The binder covered a stretch of β-strand on the target, a VOC family protein from Bacteroidota, together with nearby loops and the edge of a helix. This surface mixed acidic side chains with hydrophobic ones. All structures and binding outcomes here came from computer prediction, and none was measured experimentally.

Target sequence: MKINYIACIMLVLTFSTVQAQDNYEKLTISIGVVVSDLETSLDFYTNIMGMEETGELDLDGSFGKVSGLTGGKPLLVKILKLKNSPDATELKLVSFGNEKTDMDNHIQDQNGMQYTTFFINSTENIIKRIRENNIKFLGDTPIQLPDGRNFILIQDPDGVFIEIIGH

Starting nanobody (VHH): EVQLVESGGGQVETGGSLRLSCQASGSISNYYQEAWFRQRPGKEREFVATIVFNGKKITYGSSVKGRFTISRDNAKSTVYLQMNSLKPEDTAVYYCYAKSWFGESWGQGTQVTVSS

Here is the predicted structure of the unmutated complex.
């Protein structure tokens, strides 16, 4: 019984480690964002944030109903990536022509997914683009973090909070 | 599910040309991106070229721009990569890629070897 104890412990450890961590097919998620104006949001996420448009898909109302996404409305989806990599996070922009709502002032104003964080190598050029496009910096940002990186908070055209962190 | 089959790889001298083909079989109605990626020895898989919007938008990786051309034949469900002015650093396994709402499909890859 003592002789098999070490072998059982090693076998249990290896099985537990592998099985506990493997259910996710990918280490990234795809995020859908419903926007008031597709062209305006596409411009923000490409020209300000530097994302690449990598796809477009027109899905009919049957898909919208059967999938449960829309209850029967068709979807025109713009697909954005941080870069052209299969492992890059996708941002999916969709518009249904809804009016723009009042923008929240702070992340606590509503429950749900309130912000995203973009980690970038250098903030100099994006700060310049934000200023040139008259986008409001929130709070006292840009502020410097203890590790020397800048922290920036802005909002997209519909008021989604965007954290930008980098040197 | 779409199956992707590459062809046209092989060995070529520096300065030479190759044309890769990627034929899709099965339904492609929900695909929104078709692309070529490559994996050079000891490197991670990297972007080469993409064609989206049924051919309306084409983007190239910086290392291949001006030398490689991606194109599509819709009638044959085939994507091509014309590779000109090949260099030893273009030696890689080249993968065809297609992305849909439900996931992605990869070809098995085709070897391109560019000798000095």
């Amino acid at each position: 019984m003592k002789i098999n104890y070490i072998a059982c412990i090693m076998l249990v450890l290896t099985f537990s480690t592998v099985q506990a961590q493997d259910n996710y097919e990918k280490l990234t998620i795809s995020i859908g964002v419903v926007v008031s104006d597709l062209e305006t949001s596409l411009d923000f996420y490409t020209n300000i944030m530097g994302m690449e448009e990598t796809g477009e898909l027109d899905l009919d109302g049957s898909f919208g109903k059967v999938s449960g996404l829309t209850g029967g409305k068709p979807l025109l989806v713009k697909i954005l990536k941080l870069k052209n990599s299969p492992d890059a996070t996708e941002l999916k922009l969709v518009s249904f022509g809804n009016e723009k709502t009042d923008m929240d002032n702070h992340i606590q104003d509503q429950n749900g997914m309130q912000y995203t964080t973009f980690f970038i190598n250098s903030t100099e050029n994006i700060i310049k683009r934000i200023r040139e496009n008259n986008i409001k910096f929130l709070g006292d940002t840009p502020i410097q973090l203890p590790d020397g990186r800048n922290f920036i908070l802005i909002q997209d055209p519909d008021g989604v909070f965007i954290e930008i962190i980098g040197h | 599910e779409v199956q992707l089959v590459e062809s046209g790889g092989g060995q070529v001298e520096t300065g030479g040309s190759l044309r890769l083909s990627c034929q899709a079989s099965g339904s492609i109605s929900n695909y929104y991106q078709e692309a070529w990626f490559r994996q050079r020895p000891g490197k991670e898989r990297e972007f080469v070229a993409t064609i989206v919007f049924n051919g309306k938008k084409i983007t190239y990786g910086s290392s291949v721009k001006g030398r490689f051309t991606i194109s599509r034949d819709n009638a044959k469900s085939t994507v091509y990569l014309q590779m000109n002015s090949l260099k030893p650093e273009d030696t890689a396994v080249y993968y065809c890629y297609a992305k849909s709402w439900f996931g992605e499909s990869w070809g098995q890859g085709t070897q391109v070897t560019v000798s000095s």

Residues are numbered sequentially along each chain, not by an antibody scheme. At the start, the binder's CDR1 and CDR2 lay along target residues T54 to L57. Its CDR3 reached target L59, F63, L69 and V77 and formed salt bridges with K26 and E90, while its framework met the target's N84 to P86 loop. Mutations always refer to the binder.

## Mutant 1

N30D, Y32D and F53P gave a poorer predicted binder than the starting design. In CDR1, N30 had only grazed the target, but Y32 had rested on target L57 and I79 and hydrogen-bonded to E90. In CDR2, F53 had covered target G55 and E56. The mutant could not be placed reliably, perhaps because it lost two rings and brought negative charge to an acidic surface.

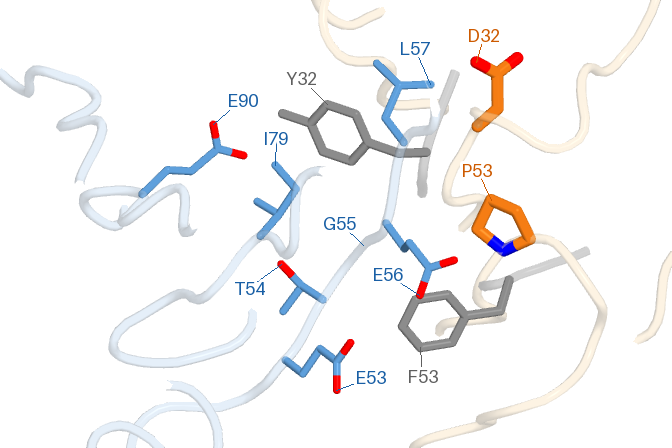
Y32D and F53P laid onto the earlier pose near target E56, L57 and E90, with old side chains gray, new ones orange and target residues blue. Only one of the repeated predictions is pictured each time, with dashes for its possible hydrogen bonds; only those that persist from model to model count as bonds in the text.

## Mutant 2

With Y32A and Y97L, the nanobody was a poorer predicted binder. Alanine could supply neither Y32's ring nor its hydrogen bond to target E90, and leucine replaced a CDR3 ring that had leaned on target P86. No dependable pose emerged, and either loss could have been responsible.

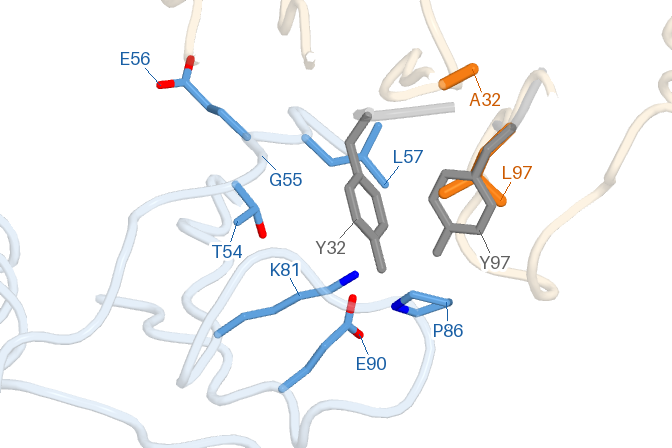
Y32A and Y97L laid onto the earlier pose, with target L57, P86 and E90.

## Mutant 3

S29R, Y32R and K99D also made a poorer predicted binder. Binder S29 had been peripheral, whereas K99 in CDR3 had formed a salt bridge with target E90. Aspartate there would be expected to repel E90, and Y32's ring was gone too, but the binding mode was too uncertain to confirm either explanation.

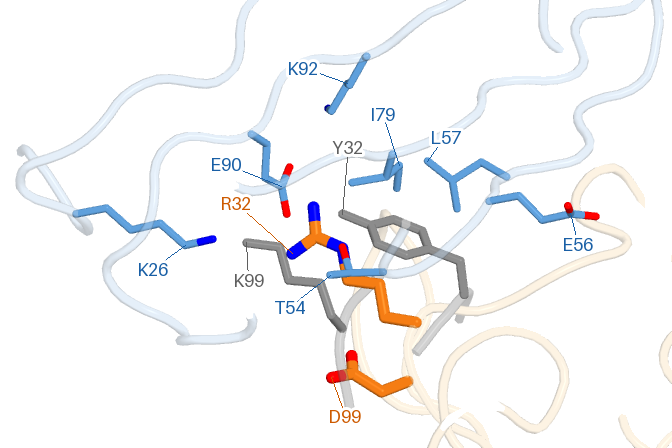
Y32R and K99D, with target K26, L57 and E90.

## Mutant 4

Q33W, F53K and K57V left predicted binding about unchanged. In CDR1, W33 gave up glutamine's hydrogen bond to target N84 but lay against T54, K81, N84 and S85. In CDR2, K53 lost the old ring's contacts, and position 57 still only brushed target E53. Gains and losses may have cancelled, and the starting design was kept.

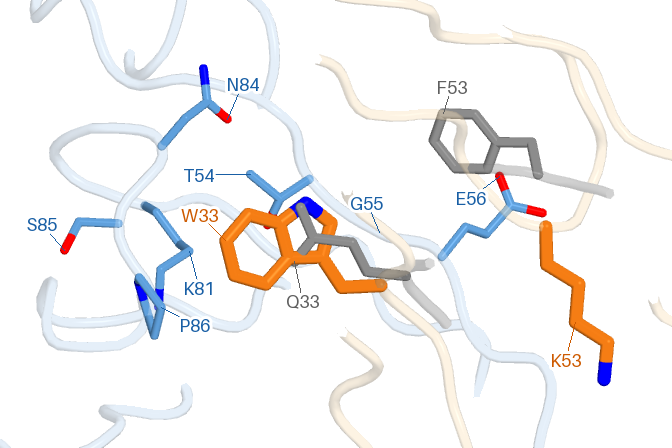
Q33W and F53K, with target T54, E56, K81 and N84.

## Mutant 5

Combining K57Y, K99Y and W101Y produced a poorer predicted binder. Binder K57 had made little contact, but W101 in CDR3 had sat among target L59, F63, L69, V77 and K92. A smaller, more polar ring might cover that patch less well, and Y99 could not form the salt bridge to target E90. The mutant found no convincing position.

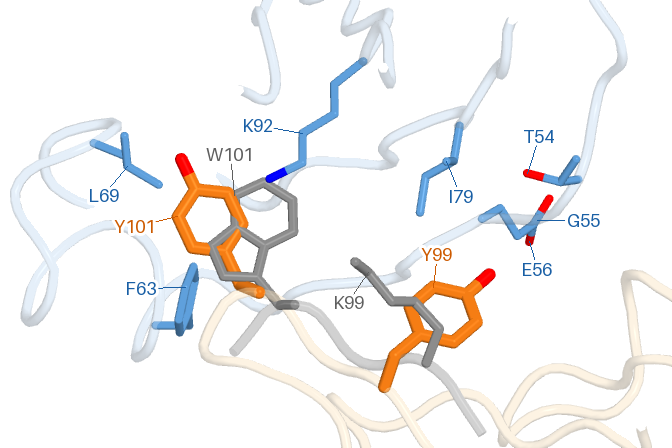
W101Y and K99Y, with target F63, L69 and K92.

## Mutant 6

Y31R, V52L and F53T yielded a better predicted binder. In CDR2, V52 had only skimmed target T54 and G55, and the longer leucine settled against both, a plausible source of the gain. Binder T53 made no lasting contact, and R31 in CDR1 stayed marginal to target L57. Binder K99 also no longer sat close to the like-charged target K26. All three mutations were carried forward as the best design so far.

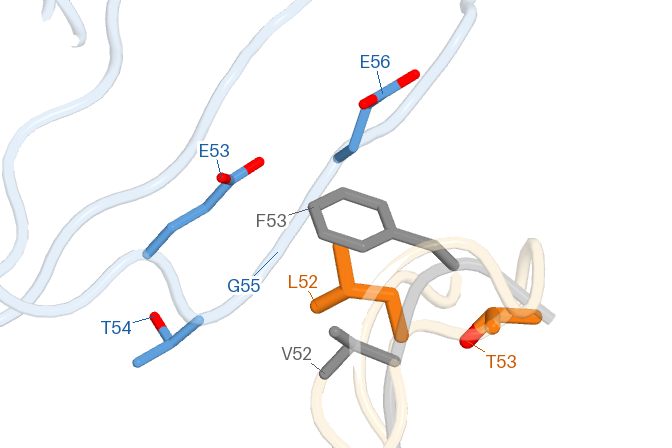
V52L and F53T, with target E53 to E56.

## Mutant 7

Q33S, K56G and K99R made neither a better nor a poorer predicted binder than mutant 6. The pose moved, and binder S33 hydrogen-bonded to the backbone of target E56, while G56 lost lysine's salt bridge to that residue. R99 kept the bridge to target E90 and lay on L57 and I79, which binder Y32 had left, but it also approached the positive target K92. This apparently even trade was not kept.

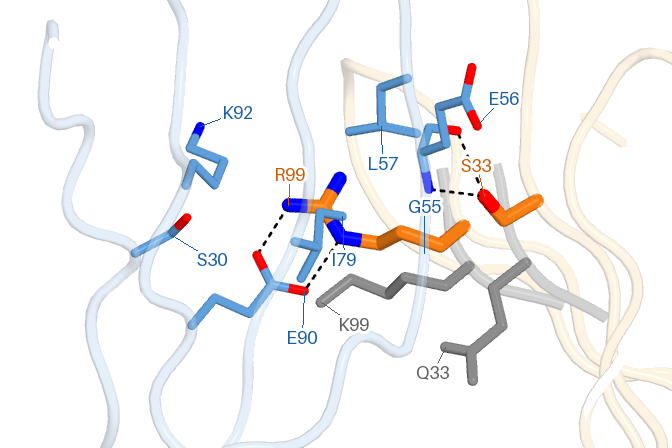
K99R and Q33S, with target E56, L57, I79, E90 and K92.

## Mutant 8

Y32I, L52S and K99Y resulted in a much poorer predicted binder. They removed both the hydrogen bond from Y32 and the salt bridge from K99 to target E90, and shortened the side chain covering target T54 and G55. The complex could not be modelled with confidence, so these losses could not be weighed separately.

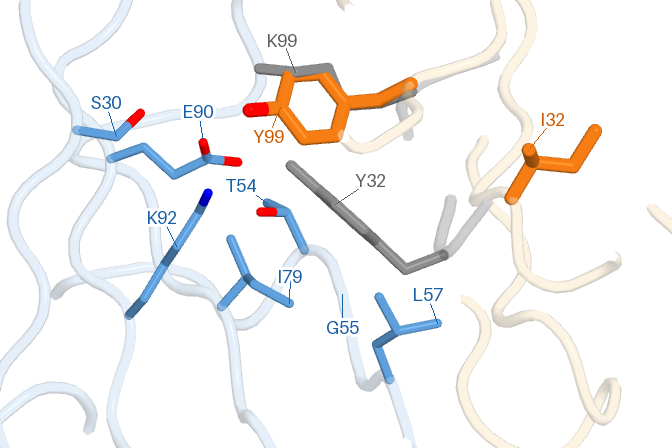
Y32I and K99Y laid onto the earlier pose, with target L57, I79 and E90.

## Mutant 9

The nanobody carrying R31I, Y32H and L52N was a far poorer predicted binder. R31 had contributed little contact. Histidine and asparagine, however, put more polar groups where Y32 had met target L57 and I79 and where L52 had met T54 and G55. Weaker nonpolar packing may explain why no trustworthy pose was found.

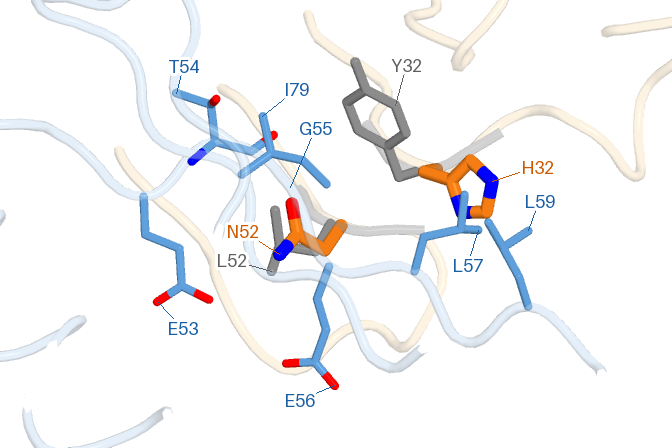
Y32H and L52N laid onto the earlier pose, with target T54, G55, L57 and I79.

## Mutant 10

L52R, K57R and F102H gave a much poorer predicted binder. K57R preserved the charge beside target E53, but the others replaced hydrophobic contacts: L52 against target T54 and G55, and F102 in CDR3 against target F63. Placement became uncertain, suggesting that added positive charge did not make up for those contacts, even on an acidic surface.

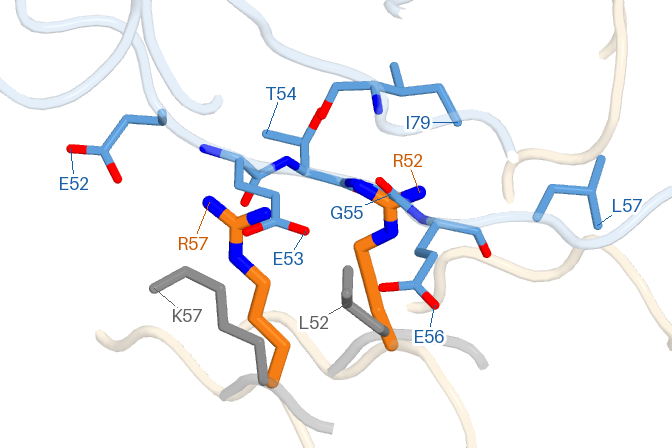
L52R and K57R laid onto the earlier pose, with target E53, T54 and G55.

## Mutant 11

A far poorer predicted binder came from R31T, Y32R and K57R. Binder R31 had been marginal, and K57R was conservative. Arginine at 32 could in principle pair with target E90, but might fit L57 and I79 less well than tyrosine. With no reliable pose, this remained conjecture.

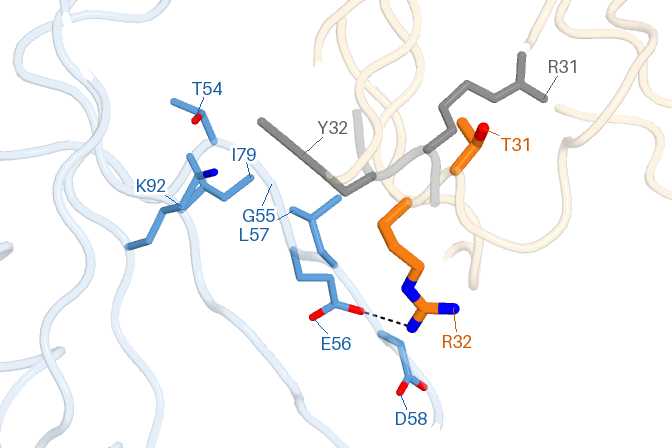
Y32R and R31T, with target L57, D58 and I79.

## Mutant 12

Y32I, L52V and F102M made a much poorer predicted binder, with no clear binding mode. All three side chains were hydrophobic, but the rings facing target L57, I79 and F63 were gone, as was Y32's hydrogen bond. Position 52 had returned to its shorter starting residue. Shape and reach seemed to matter beyond hydrophobicity alone.

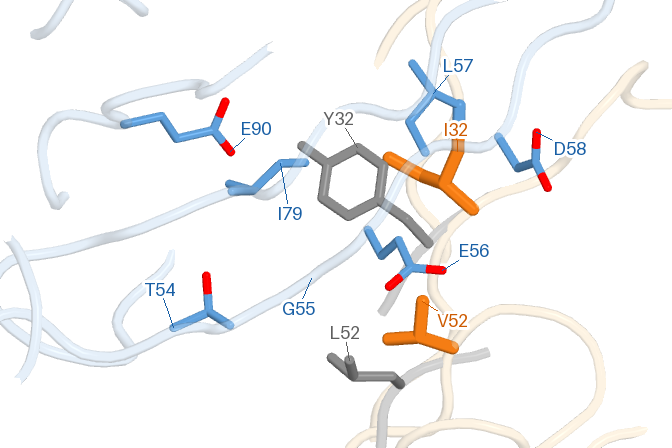
Y32I and L52V, with target T54, G55, L57 and I79.

## Mutant 13

N54R, G55S and K99R produced a better predicted binder than mutant 6. In CDR2, N54 had hydrogen-bonded to target E56, and G55 had made no stable contact. In a shifted pose, binder R54 and S55 both formed backbone hydrogen bonds with target E56, and S55 added a further hydrogen bond to it. R54 also reached target L76 and formed a salt bridge with D58. R99 retained the bridge to target E90 and lay against L57, though near K92.

In CDR1, R31 now paired with target D58 and Q33 bonded to the E56 backbone, while Y32 left G55, L57 and I79. Because K99R had brought no net gain in the mutant 7 combination, the CDR2 pair may have mattered more, though neither was tested alone. This became the best design so far.

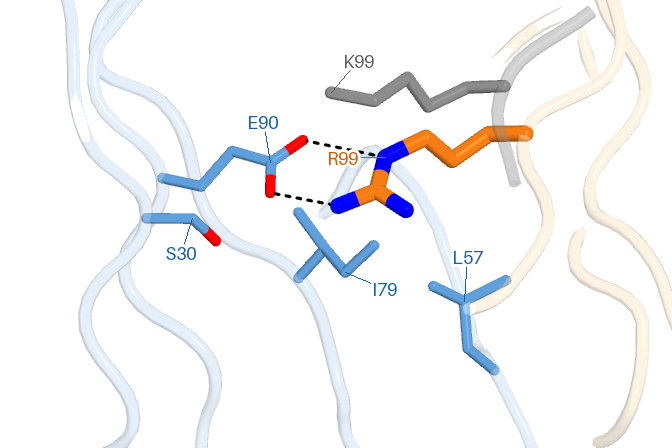
K99R, with target L57, I79 and E90.

## Mutant 14

Adding T50Q and F102W gave a poorer predicted binder. T50 in CDR2 had hardly reached the target, while Q50 hydrogen-bonded to target N84 and the E53 backbone. W102 stayed on target F63, and binder Y32 regained L57, I79 and E90. However, R31 lost its bridge to target D58 and Q33 its bond to the E56 backbone, which may have outweighed the new contacts.

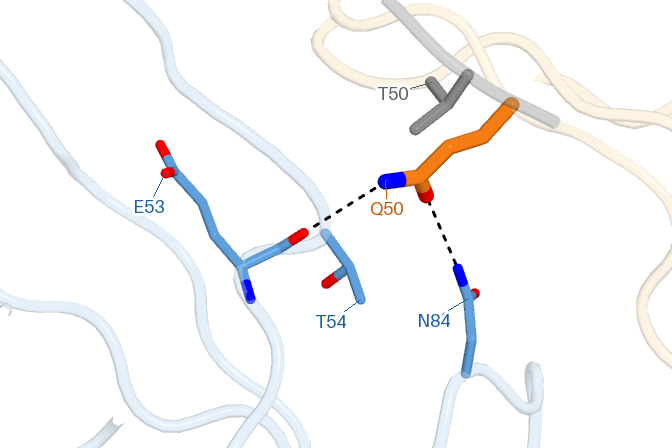
T50Q, with target E53, T54 and N84.

## Mutant 15

With S100Y and F102L, the design became a much poorer predicted binder. In CDR3, S100 had grazed target L57, and tyrosine found no steady partner, while L102 still touched target F63. Binder Y32 again returned to the target as R31 and Q33 lost their bonds to D58 and E56. The contacts did not explain why this drop was larger than the previous one.

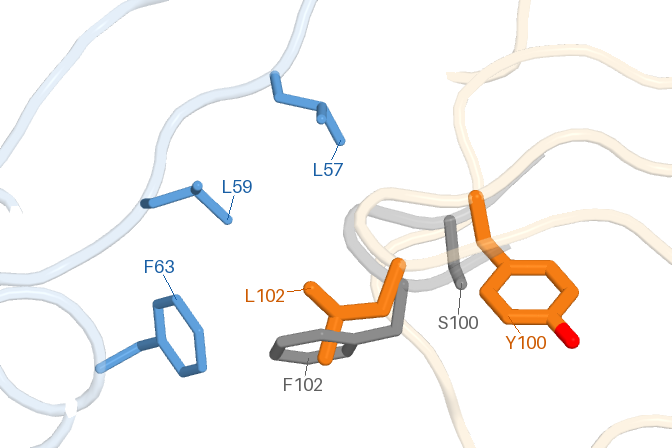
F102L and S100Y, with target L57, L59 and F63.

## Mutant 16

L52S and T53S led to a far poorer predicted binder. L52 had spanned target E53 to E56, whereas serine scarcely reached E56. The hydrogen bond from binder position 53 moved from the backbone of target E56 to that of D58. Binder R31 lost its salt bridge and R54 its backbone bond, suggesting that the smaller side chains let CDR2 slip along the strand.

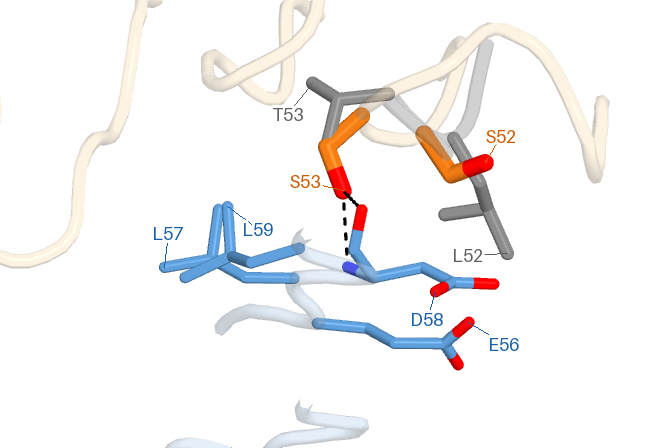
L52S and T53S, with the old binder laid onto the new pose beside target E56 to L59.

## Mutant 17

S55Y, S100L and W101Y gave a much poorer predicted binder that could not be positioned reliably. Binder S55 had bonded closely to target E56, where tyrosine may have been too bulky, and S100 had been peripheral. W101 had lain against target L57, D58, L59, L69, L75 and V77, a broad surface that tyrosine would probably cover less fully.

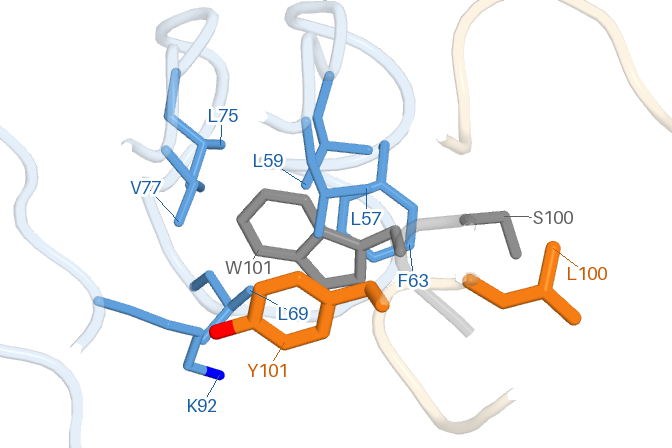
W101Y and S100L, with target L57, L59, L69, L75 and V77.

## Mutant 18

L52F and S100D made a better predicted binder than mutant 13. F52 covered the same stretch as leucine, target E53 to E56, and its flat ring may have fitted better over the exposed backbone at G55. D100, like serine, only brushed target L57. Elsewhere, binder Q33 gained a hydrogen bond to the backbone of target T54, and F102 reached L59. Both mutations were kept, with their separate contributions unresolved.

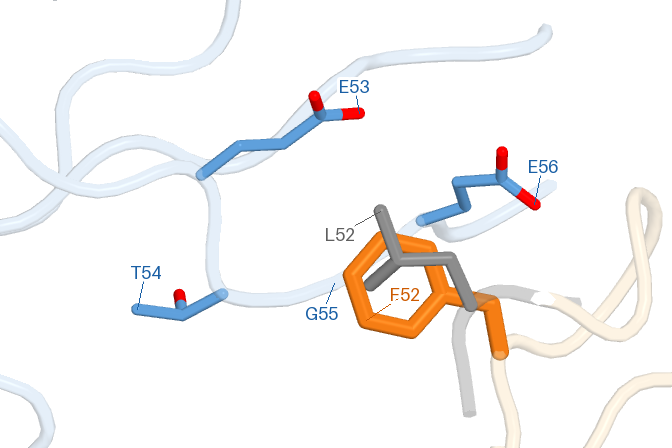
L52F, with target E53 to E56.

## The final design

Mutant 18 was the best design overall, a far better predicted binder than the start, with a confidently modelled interface. It carried Y31R, V52F, F53T, N54R, G55S, K99R and S100D.

Final sequence: EVQLVESGGGQVETGGSLRLSCQASGSISNRYQEAWFRQRPGKEREFVATIFTRSKKITYGSSVKGRFTISRDNAKSTVYLQMNSLKPEDTAVYYCYARDWFGESWGQGTQVTVSS

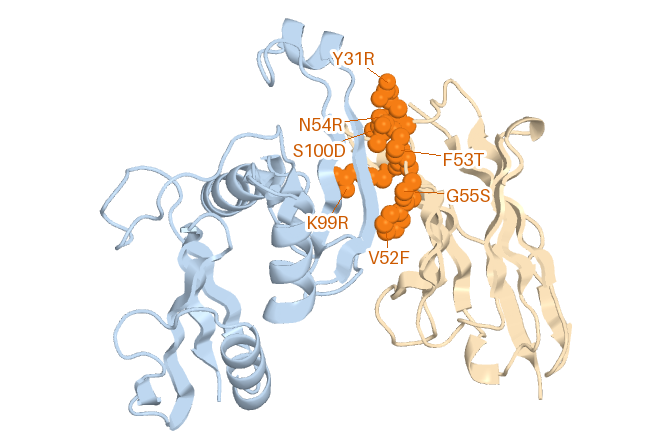
The final complex, with the target pale blue, the binder pale orange and side chains that differ from the start as orange spheres.

## What the target wanted

The predictions favored a binder that gripped the target's E53 to D58 strand. That meant a large hydrophobic side chain at binder position 52, hydrogen bonds from Q33, T53, R54 and S55, mostly with target E56, and arginines at 31 and 54 to pair with target D58.

In CDR3, they favored a positive residue at 99 for target E90, tryptophan at 101 for the hydrophobic patch around target L59, L69 and V77, and phenylalanine at 102 for target F63. Binder E104 paired with target K26, and framework F37, F47 and W106 covered target N84 and P86, though these four were never varied.

The predictions disfavored small or polar residues at binder position 52, loss of the positive charge at 99, bulky residues at 100, and replacement of W101 or F102. Every mutant that replaced Y32 was also a poorer predicted binder, although all were tested before the adopted shift in pose, and Y32 was not among the final contacts. Since mutations always came in groups, these preferences were inferred from patterns across mutants.